Side-chain changes in a nanobody modelled against RuvX

The starting design is a nanobody that sits against the strands and an N-terminal loop of RuvX, a Holliday junction resolvase from a Bacillota bacterium. All structures and outcomes here are computed, so a change in binding is a prediction and never a measurement.

Target: MDRERAHDGEERHAPFPPGAVIAVDPGRDKCGIAVVRADGTVIAKAIVARQEAVDRVMELARAHAVSVVVLGDRTGSGALAREIQELGGRAAGGAVRVVFVDEHESSMEGRRRYLEDHPLRGLGRLVPVSLRTPGEPFDDYVAVVLAERFFHSVEK

Starting nanobody: QVKLQESGGGLVQPGGSLRLSCASSVPVSSLHSVGWYRQAPGKQRELVAGIRDNGSTYYADSVKGRFTISRDDAKNTVFLQMNSLTTEDTAVYYCNANLIADYKYDNYWGQGTQVTVSS

The two are predicted to dock like this:
Amino acid sequence: MDRERAHDGEERHAPFPPGAVIAVDPGRDKCGIAVVRADGTVIAKAIVARQEAVDRVMELARAHAVSVVVLGDRTGSGALAREIQELGGRAAGGAVRVVFVDEHESSMEGRRRYLEDHPLRGLGRLVPVSLRTPGEPFDDYVAVVLAERFFHSVEK
Amino acid sequence: QVKLQESGGGLVQPGGSLRLSCASSVPVSSLHSVGWYRQAPGKQRELVAGIRDNGSTYYADSVKGRFTISRDDAKNTVFLQMNSLTTEDTAVYYCNANLIADYKYDNYWGQGTQVTVSS
Repeated sequence: MDRERAHDGEERHAPFPPGAVIAVDPGRDKCGIAVVRADGTVIAKAIVARQEAVDRVMELARAHAVSVVVLGDRTGSGALAREIQELGGRAAGGAVRVVFVDEHESSMEGRRRYLEDHPLRGLGRLVPVSLRTPGEPFDDYVAVVLAERFFHSVEK
Repeated sequence: QVKLQESGGGLVQPGGSLRLSCASSVPVSSLHSVGWYRQAPGKQRELVAGIRDNGSTYYADSVKGRFTISRDDAKNTVFLQMNSLTTEDTAVYYCNANLIADYKYDNYWGQGTQVTVSS
């Protein structure tokens, strides 16, 4: 009954190196959030209001059994990191830890990822990607980039 | 800098047992997690068991029920008890530790210890 063993009801990750992380692209008004597996699979992504980010991160950490939150290292990230780590340290069943990653040019890469998922049709396909503009925010794609940077850094 | 030293490997017959030790230069209670990996000739390195700072454990399906990971904080050592060994358990076994401090993730490997299961 292979399907039933595959249905043990929980997404299973090796605890080490982390099999999945939550990544956050912090902004003044909104944050991009992504849950990404070590193999690159994006389990979830969202854009939330800045004031909702901590609660949403903790909700996702519980839902996906994630213990590592990856946060971009821009100015102002320290307050968010401390909030998440303080709440994560109190959580029953497992602590949540915050790790910073370099955000250098992550917005350009996130923009590129967004555009790949939202290709143009017809004559619009003749427009070079460098000249296209996203029709909506892509902070969640930036969060995916941050998660990937974390996983590449731990492969060393 | 965390240093890890594995010991306890060797030659054993099928059905036998071995206990691997991973001694740490820092308190094992300060490590986020410690895991045992193995790599057989021609194969990729795979995680076989892990233990978190909160005591929770992980086992690969291929070793569940046969292997037990444990931690002795007083000895700064993580153990892997391996029972009911088969020739398919033959590999170099590596200890790996992760430390999360000051918002940085650091990863440390031991040199490995050979386990050979043959009749």

Numbering runs sequentially along each chain, without an antibody scheme. The binder's S33, Y37, L47 and Y58 meet the target's A14-P15-F16 loop, while binder D53 forms a salt bridge with target R97. In CDR3, I100, Y103 and Y105 cover the target's R97-to-F100 strand and its surroundings. Each candidate is compared with the reference, meaning the best design so far, which at first is this one.

As for N96->S in CDR3, the binder ends up with about the same predicted binding. Neither side chain keeps a steady contact with the target, so shortening it removes nothing obvious from the interface. The pose shifts and binder Y103 reaches target Q85, but the reference stays.

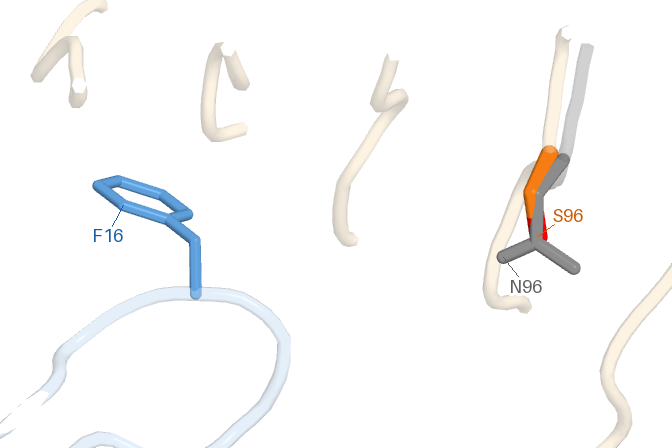
N96->S near target F16, with the old side chain in gray, the new one in orange and the target in blue. In every panel, a dashed line is a polar contact in that particular model; the text follows the consensus of the predictions, so the two can differ.

The N96->M variant's predicted affinity also stays level with the reference. The longer, greasier methionine finds no steady partner either, though binder Y103 again picks up target Q85. Position 96 seems to contribute little directly, and asparagine is retained.

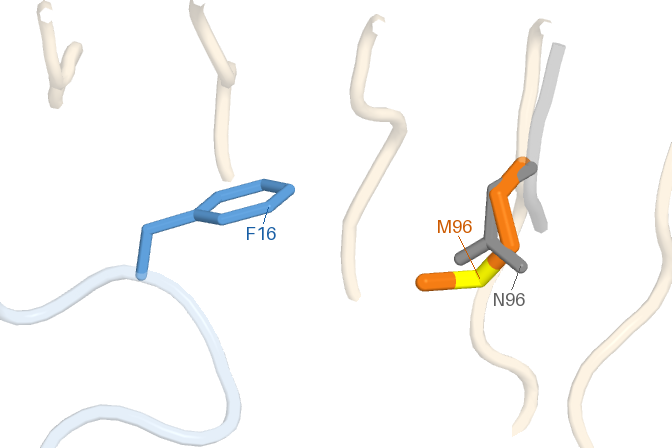
N96->M, shown with target F16.

Predicted affinity for the Y105->A variant goes down. This CDR3 tyrosine spans a hydrophobic patch made of the target's P18, V99, F150 and V154, whereas alanine reaches only V99 and F150. Binder N107 now touches target V154 and binder Y103 touches Q85, but that apparently cannot replace a broad ring covering nonpolar surface.

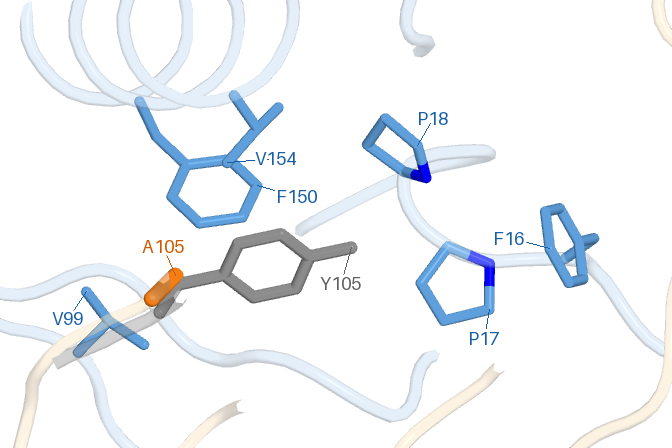
Y105->A among target F16, P17, P18, V99, F150 and V154.

As a result of R52->Y and Y103->G together, predicted affinity is lost. In CDR2, an arginine that only grazes target S67 and A95 becomes a ring resting on F16 and S67. Glycine at 103 keeps the backbone hydrogen bond to target F100 but gives up the tyrosine's packing against A81, V98 and F100. That loss is a plausible cause, despite a new backbone hydrogen bond between binder I100 and target R97, but the two changes cannot be separated.

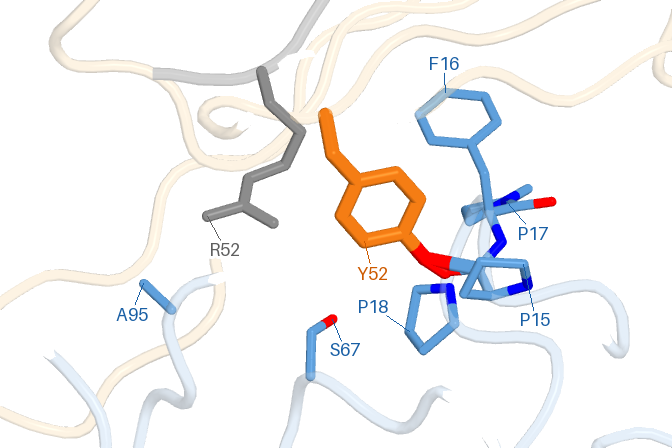
R52->Y, with target P15, F16, P17, P18, S67 and A95.

With S33->G and N107->I, the binder ends up binding better in the model. Serine 33 in CDR1 lies against target F16, which glycine only brushes. In CDR3, isoleucine lightly touches target V154 and K156 where asparagine had no steady partner, and binder Y105 extends to target V68. Extra room beside F16 or extra nonpolar surface near V154 could be helping, but neither change is isolated. Both go into the new reference.

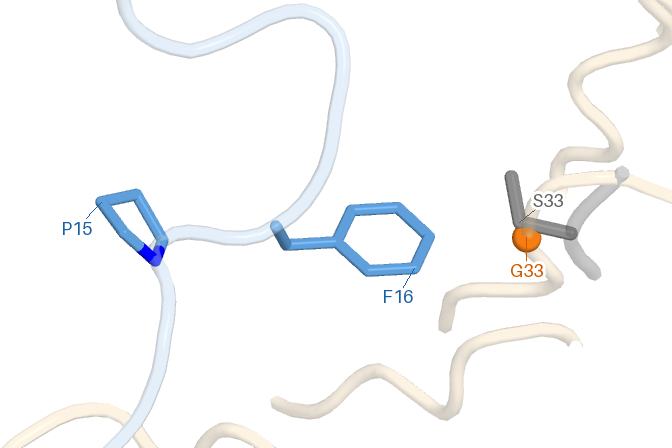
S33->G beside target P15 and F16.

The N98->Y variant's predicted affinity sinks below the reference. This CDR3 asparagine skims the target's F16, P17 and P18, while tyrosine presses against F16. Its neighbours rearrange: binder H32 leaves target P17 and S67 for R97, and binder R52 loses P17. The ring may be too bulky to sit here without disturbing the fit around the loop.

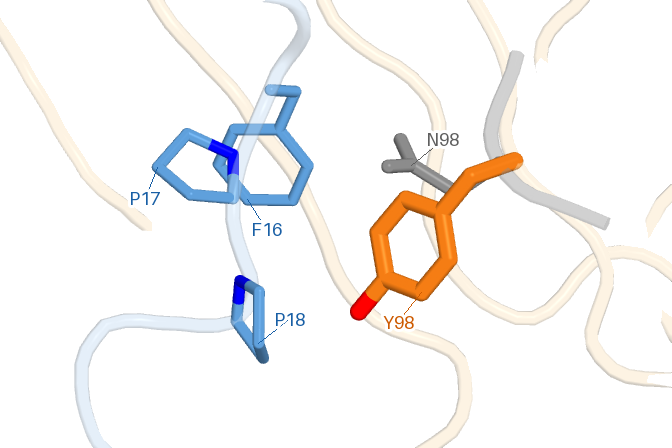
N98->Y next to target F16, P17 and P18.

Predicted affinity for the Y103->N variant stays about the same. Asparagine gives up the ring's contact with target A81, but hydrogen-bonds to Q85 and the V98 backbone, and keeps both the packing and the backbone bond at F100. The pose shifts, reshuffling contacts along the target loop. The polar bonds plausibly make up for the missing ring, and the reference keeps tyrosine.

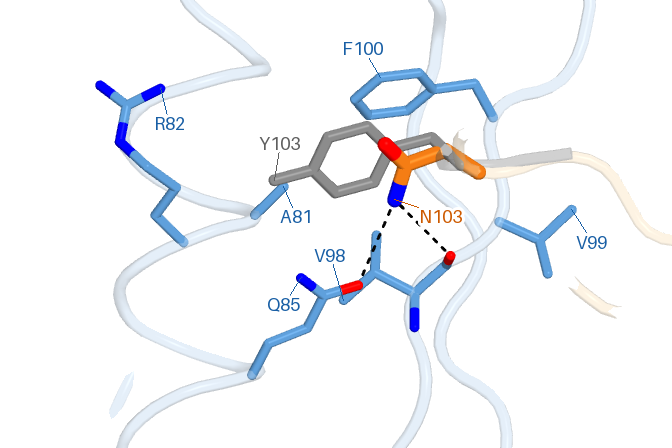
Y103->N, with target A81, R82, Q85, V98, V99 and F100.

As a result of N98->W, the model loses affinity for the target. Tryptophan touches more than asparagine does, meeting target F16, P18 and V68 and hydrogen-bonding to the P15 backbone. Yet the pose shifts, and binder H32 and R52 rearrange as they do with tyrosine. Both aromatics fare worse, which suggests that crowding at 98 outweighs the added contacts.

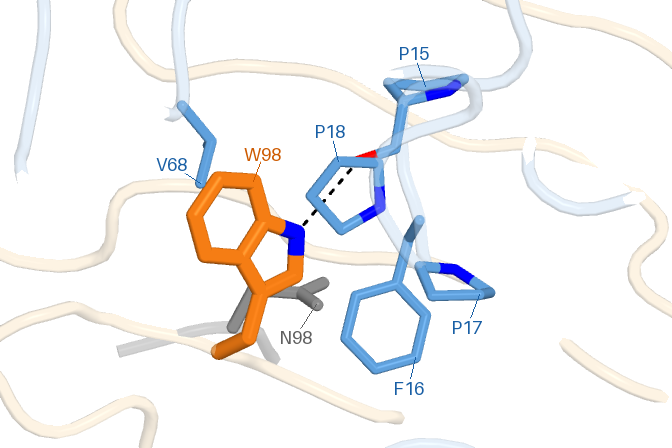
N98->W among target P15, F16, P17, P18 and V68.

As for H32->G in CDR1, predicted binding ends up about where it was. Histidine rests on target P17 and hydrogen-bonds to S67, and glycine does neither. In the shifted pose, the binder's framework Y37 gains contacts along target A14, P15 and F16, which may compensate. The histidine looks dispensable, though the reference is unchanged.

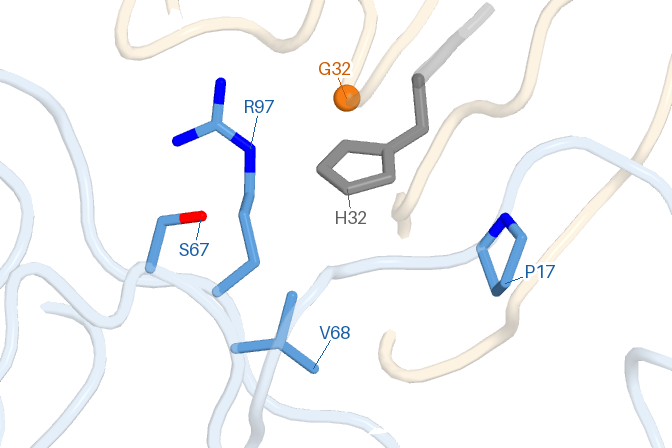
H32->G, with target P17, S67, V68 and R97.

The K104->L variant's computed affinity falls below the reference. This CDR3 lysine only grazes target V99, and leucine has no steady contact at all. Binder H32 and R52 lose their hold on the target's P17, and H32 also loses S67. Since removing the histidine is tolerated, these contacts do not really explain the drop.

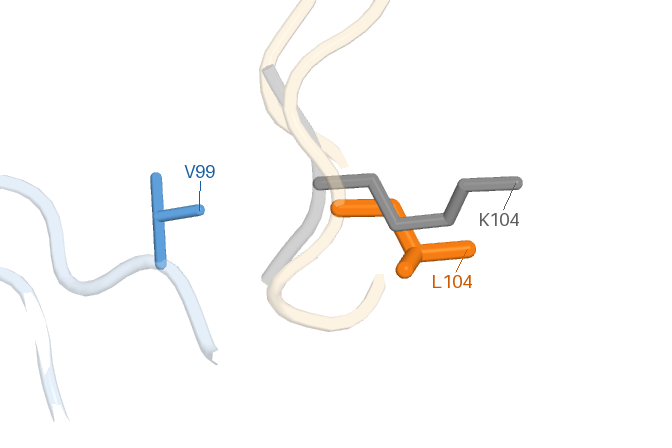
K104->L near target V99.

Predicted affinity for the variant with G33->R and I107->P goes down sharply. The model cannot place this binder with confidence, so there are no new contacts to read. Arginine could crowd target F16, where glycine takes up almost no room, and proline could distort the end of CDR3 near target V154. Either or both may be responsible.

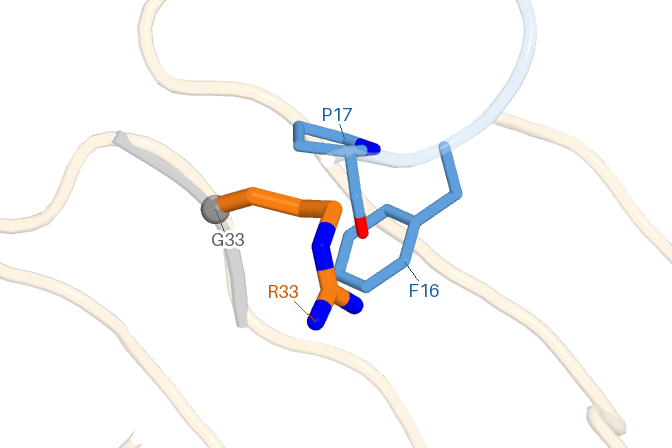
G33->R laid onto the earlier design's pose, with target F16 and P17.

As a result of I51->L in CDR2, predicted affinity is lost. Both isomers make only a glancing contact with target F16. The pose nevertheless shifts: binder H32 and R52 leave target P17, Y105 leaves V68, and Y37 gains a hydrogen bond to the F16 backbone. The effect may be indirect, with the different branching altering how the nanobody supports its loops.

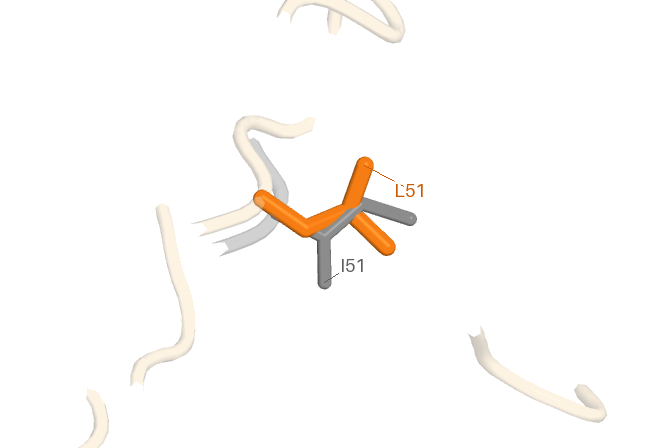
I51->L, with the old binder laid onto the new pose and no target residue close enough to draw.

With Y103->L, the binder ends up binding worse in the model. Leucine keeps the backbone bond to target F100 and still lies against V98 and F100, but does not reach A81. Asparagine also misses A81 and holds level, so a reasonable inference is that leucine has neither the tyrosine's reach nor the asparagine's compensating hydrogen bonds.

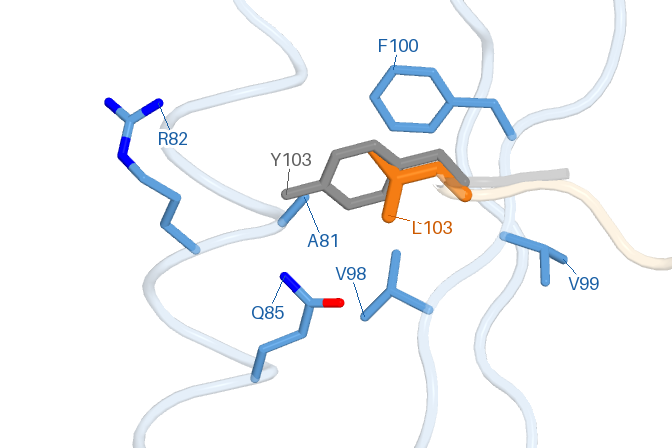
Y103->L, with target A81, R82, Q85, V98, V99 and F100.

The predicted affinity of the variant with T57->P and Y105->E sinks far below the reference. No reliable bound arrangement emerges. Glutamate would put a charge into the target's hydrophobic P18, V68, V99, F150 and V154 patch, which makes it a natural suspect. Binder T57 has no steady target contact, but proline there could also disrupt the CDR2 backbone.

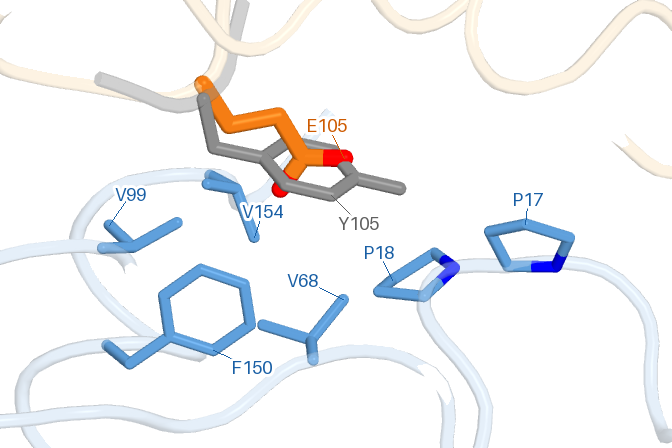
Y105->E laid onto the earlier design's pose, with target P17, P18, V68, V99, F150 and V154.

Predicted affinity for the H32->Y variant goes up. The residue trades histidine's contacts with target P17 and S67 for packing against F16, V68 and R97. A larger ring plausibly bridges the target's loop and strands, lying against two hydrophobic side chains and an arginine. Binder R52 moves from target P17 to F16 and binder Y58 gains H13 and A14, while L47 loses F16 and Y105 loses V68. This candidate becomes the reference.

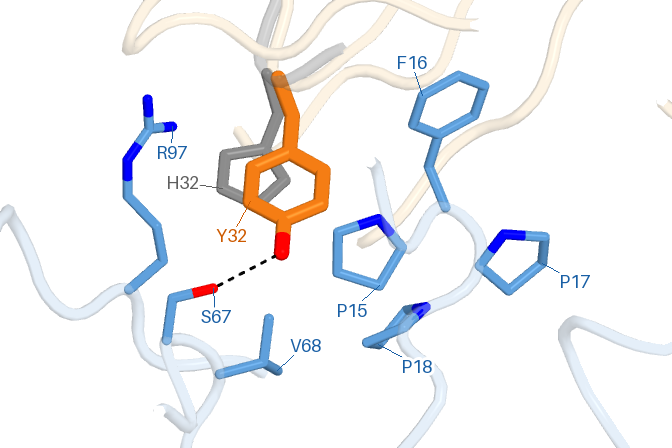
H32->Y among target P15, F16, P17, P18, S67, V68 and R97.

As a result of G33->T and Y105->V, predicted affinity is lost. Threonine makes firmer contact with target F16, and valine keeps V99, F150 and V154 but misses P18. The pose shifts, taking binder R52 off target F16 and binder I107 off V154. The result echoes the alanine at 105, although filling position 33 may contribute too.

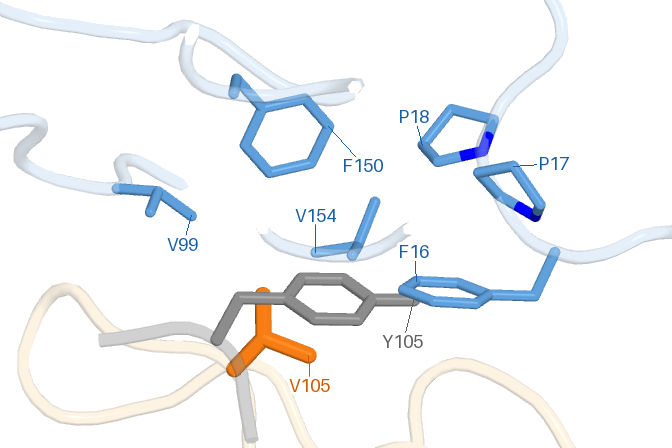
Y105->V, with target F16, P17, P18, V99, F150 and V154.

As for I107->Q, the binder ends up with about the same predicted binding. Isoleucine by now rests against target V154, and glutamine hydrogen-bonds to that residue's backbone instead. Either kind of contact seems adequate, and isoleucine stays.

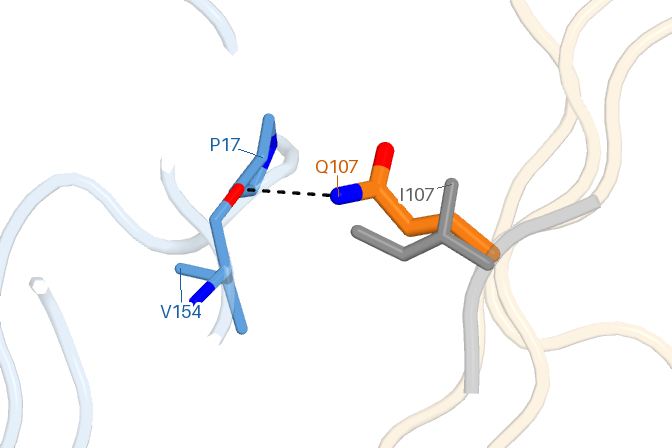
I107->Q beside target P17 and V154.

The best design overall carries H32->Y, S33->G and N107->I. It is predicted to bind far better than the start, and its interface is modelled with confidence.

Final nanobody: QVKLQESGGGLVQPGGSLRLSCASSVPVSSLYGVGWYRQAPGKQRELVAGIRDNGSTYYADSVKGRFTISRDDAKNTVFLQMNSLTTEDTAVYYCNANLIADYKYDIYWGQGTQVTVSS

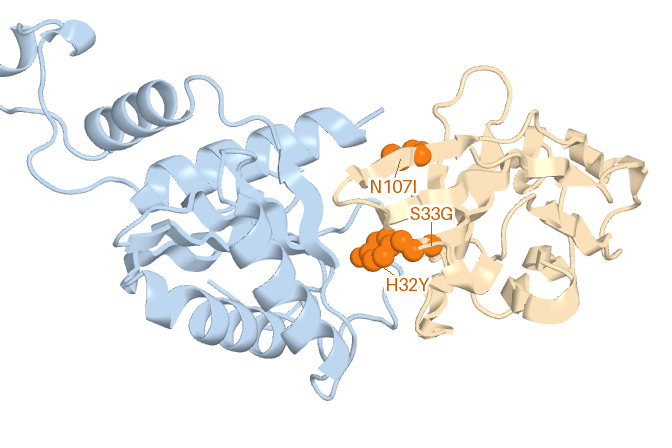
The final complex, with the target in pale blue, the binder in pale orange and the side chains that differ from the start as orange spheres.

Against this target, the predictions favor tyrosine at binder position 32, spanning target F16, V68 and R97, and at 105, covering P18, V99, F150 and V154. Position 103 keeps a backbone bond to target F100 and does best with either tyrosine's reach or asparagine's hydrogen bonds. Binder R52 and Y58 on the target loop, D53 paired with target R97, and I100 against R97 and V99 also carry the modelled interface, though none was changed on its own. Position 107 accepts isoleucine or glutamine beside target V154. Glycine looks the safest choice at 33, although that position was only ever changed alongside another.

The predictions disfavor aromatics at 98, shrinking 105, and leucine at 51, 103 or 104. They are least kind to the two pairs that combine a proline with a new charge at the interface, G33->R with I107->P and T57->P with Y105->E.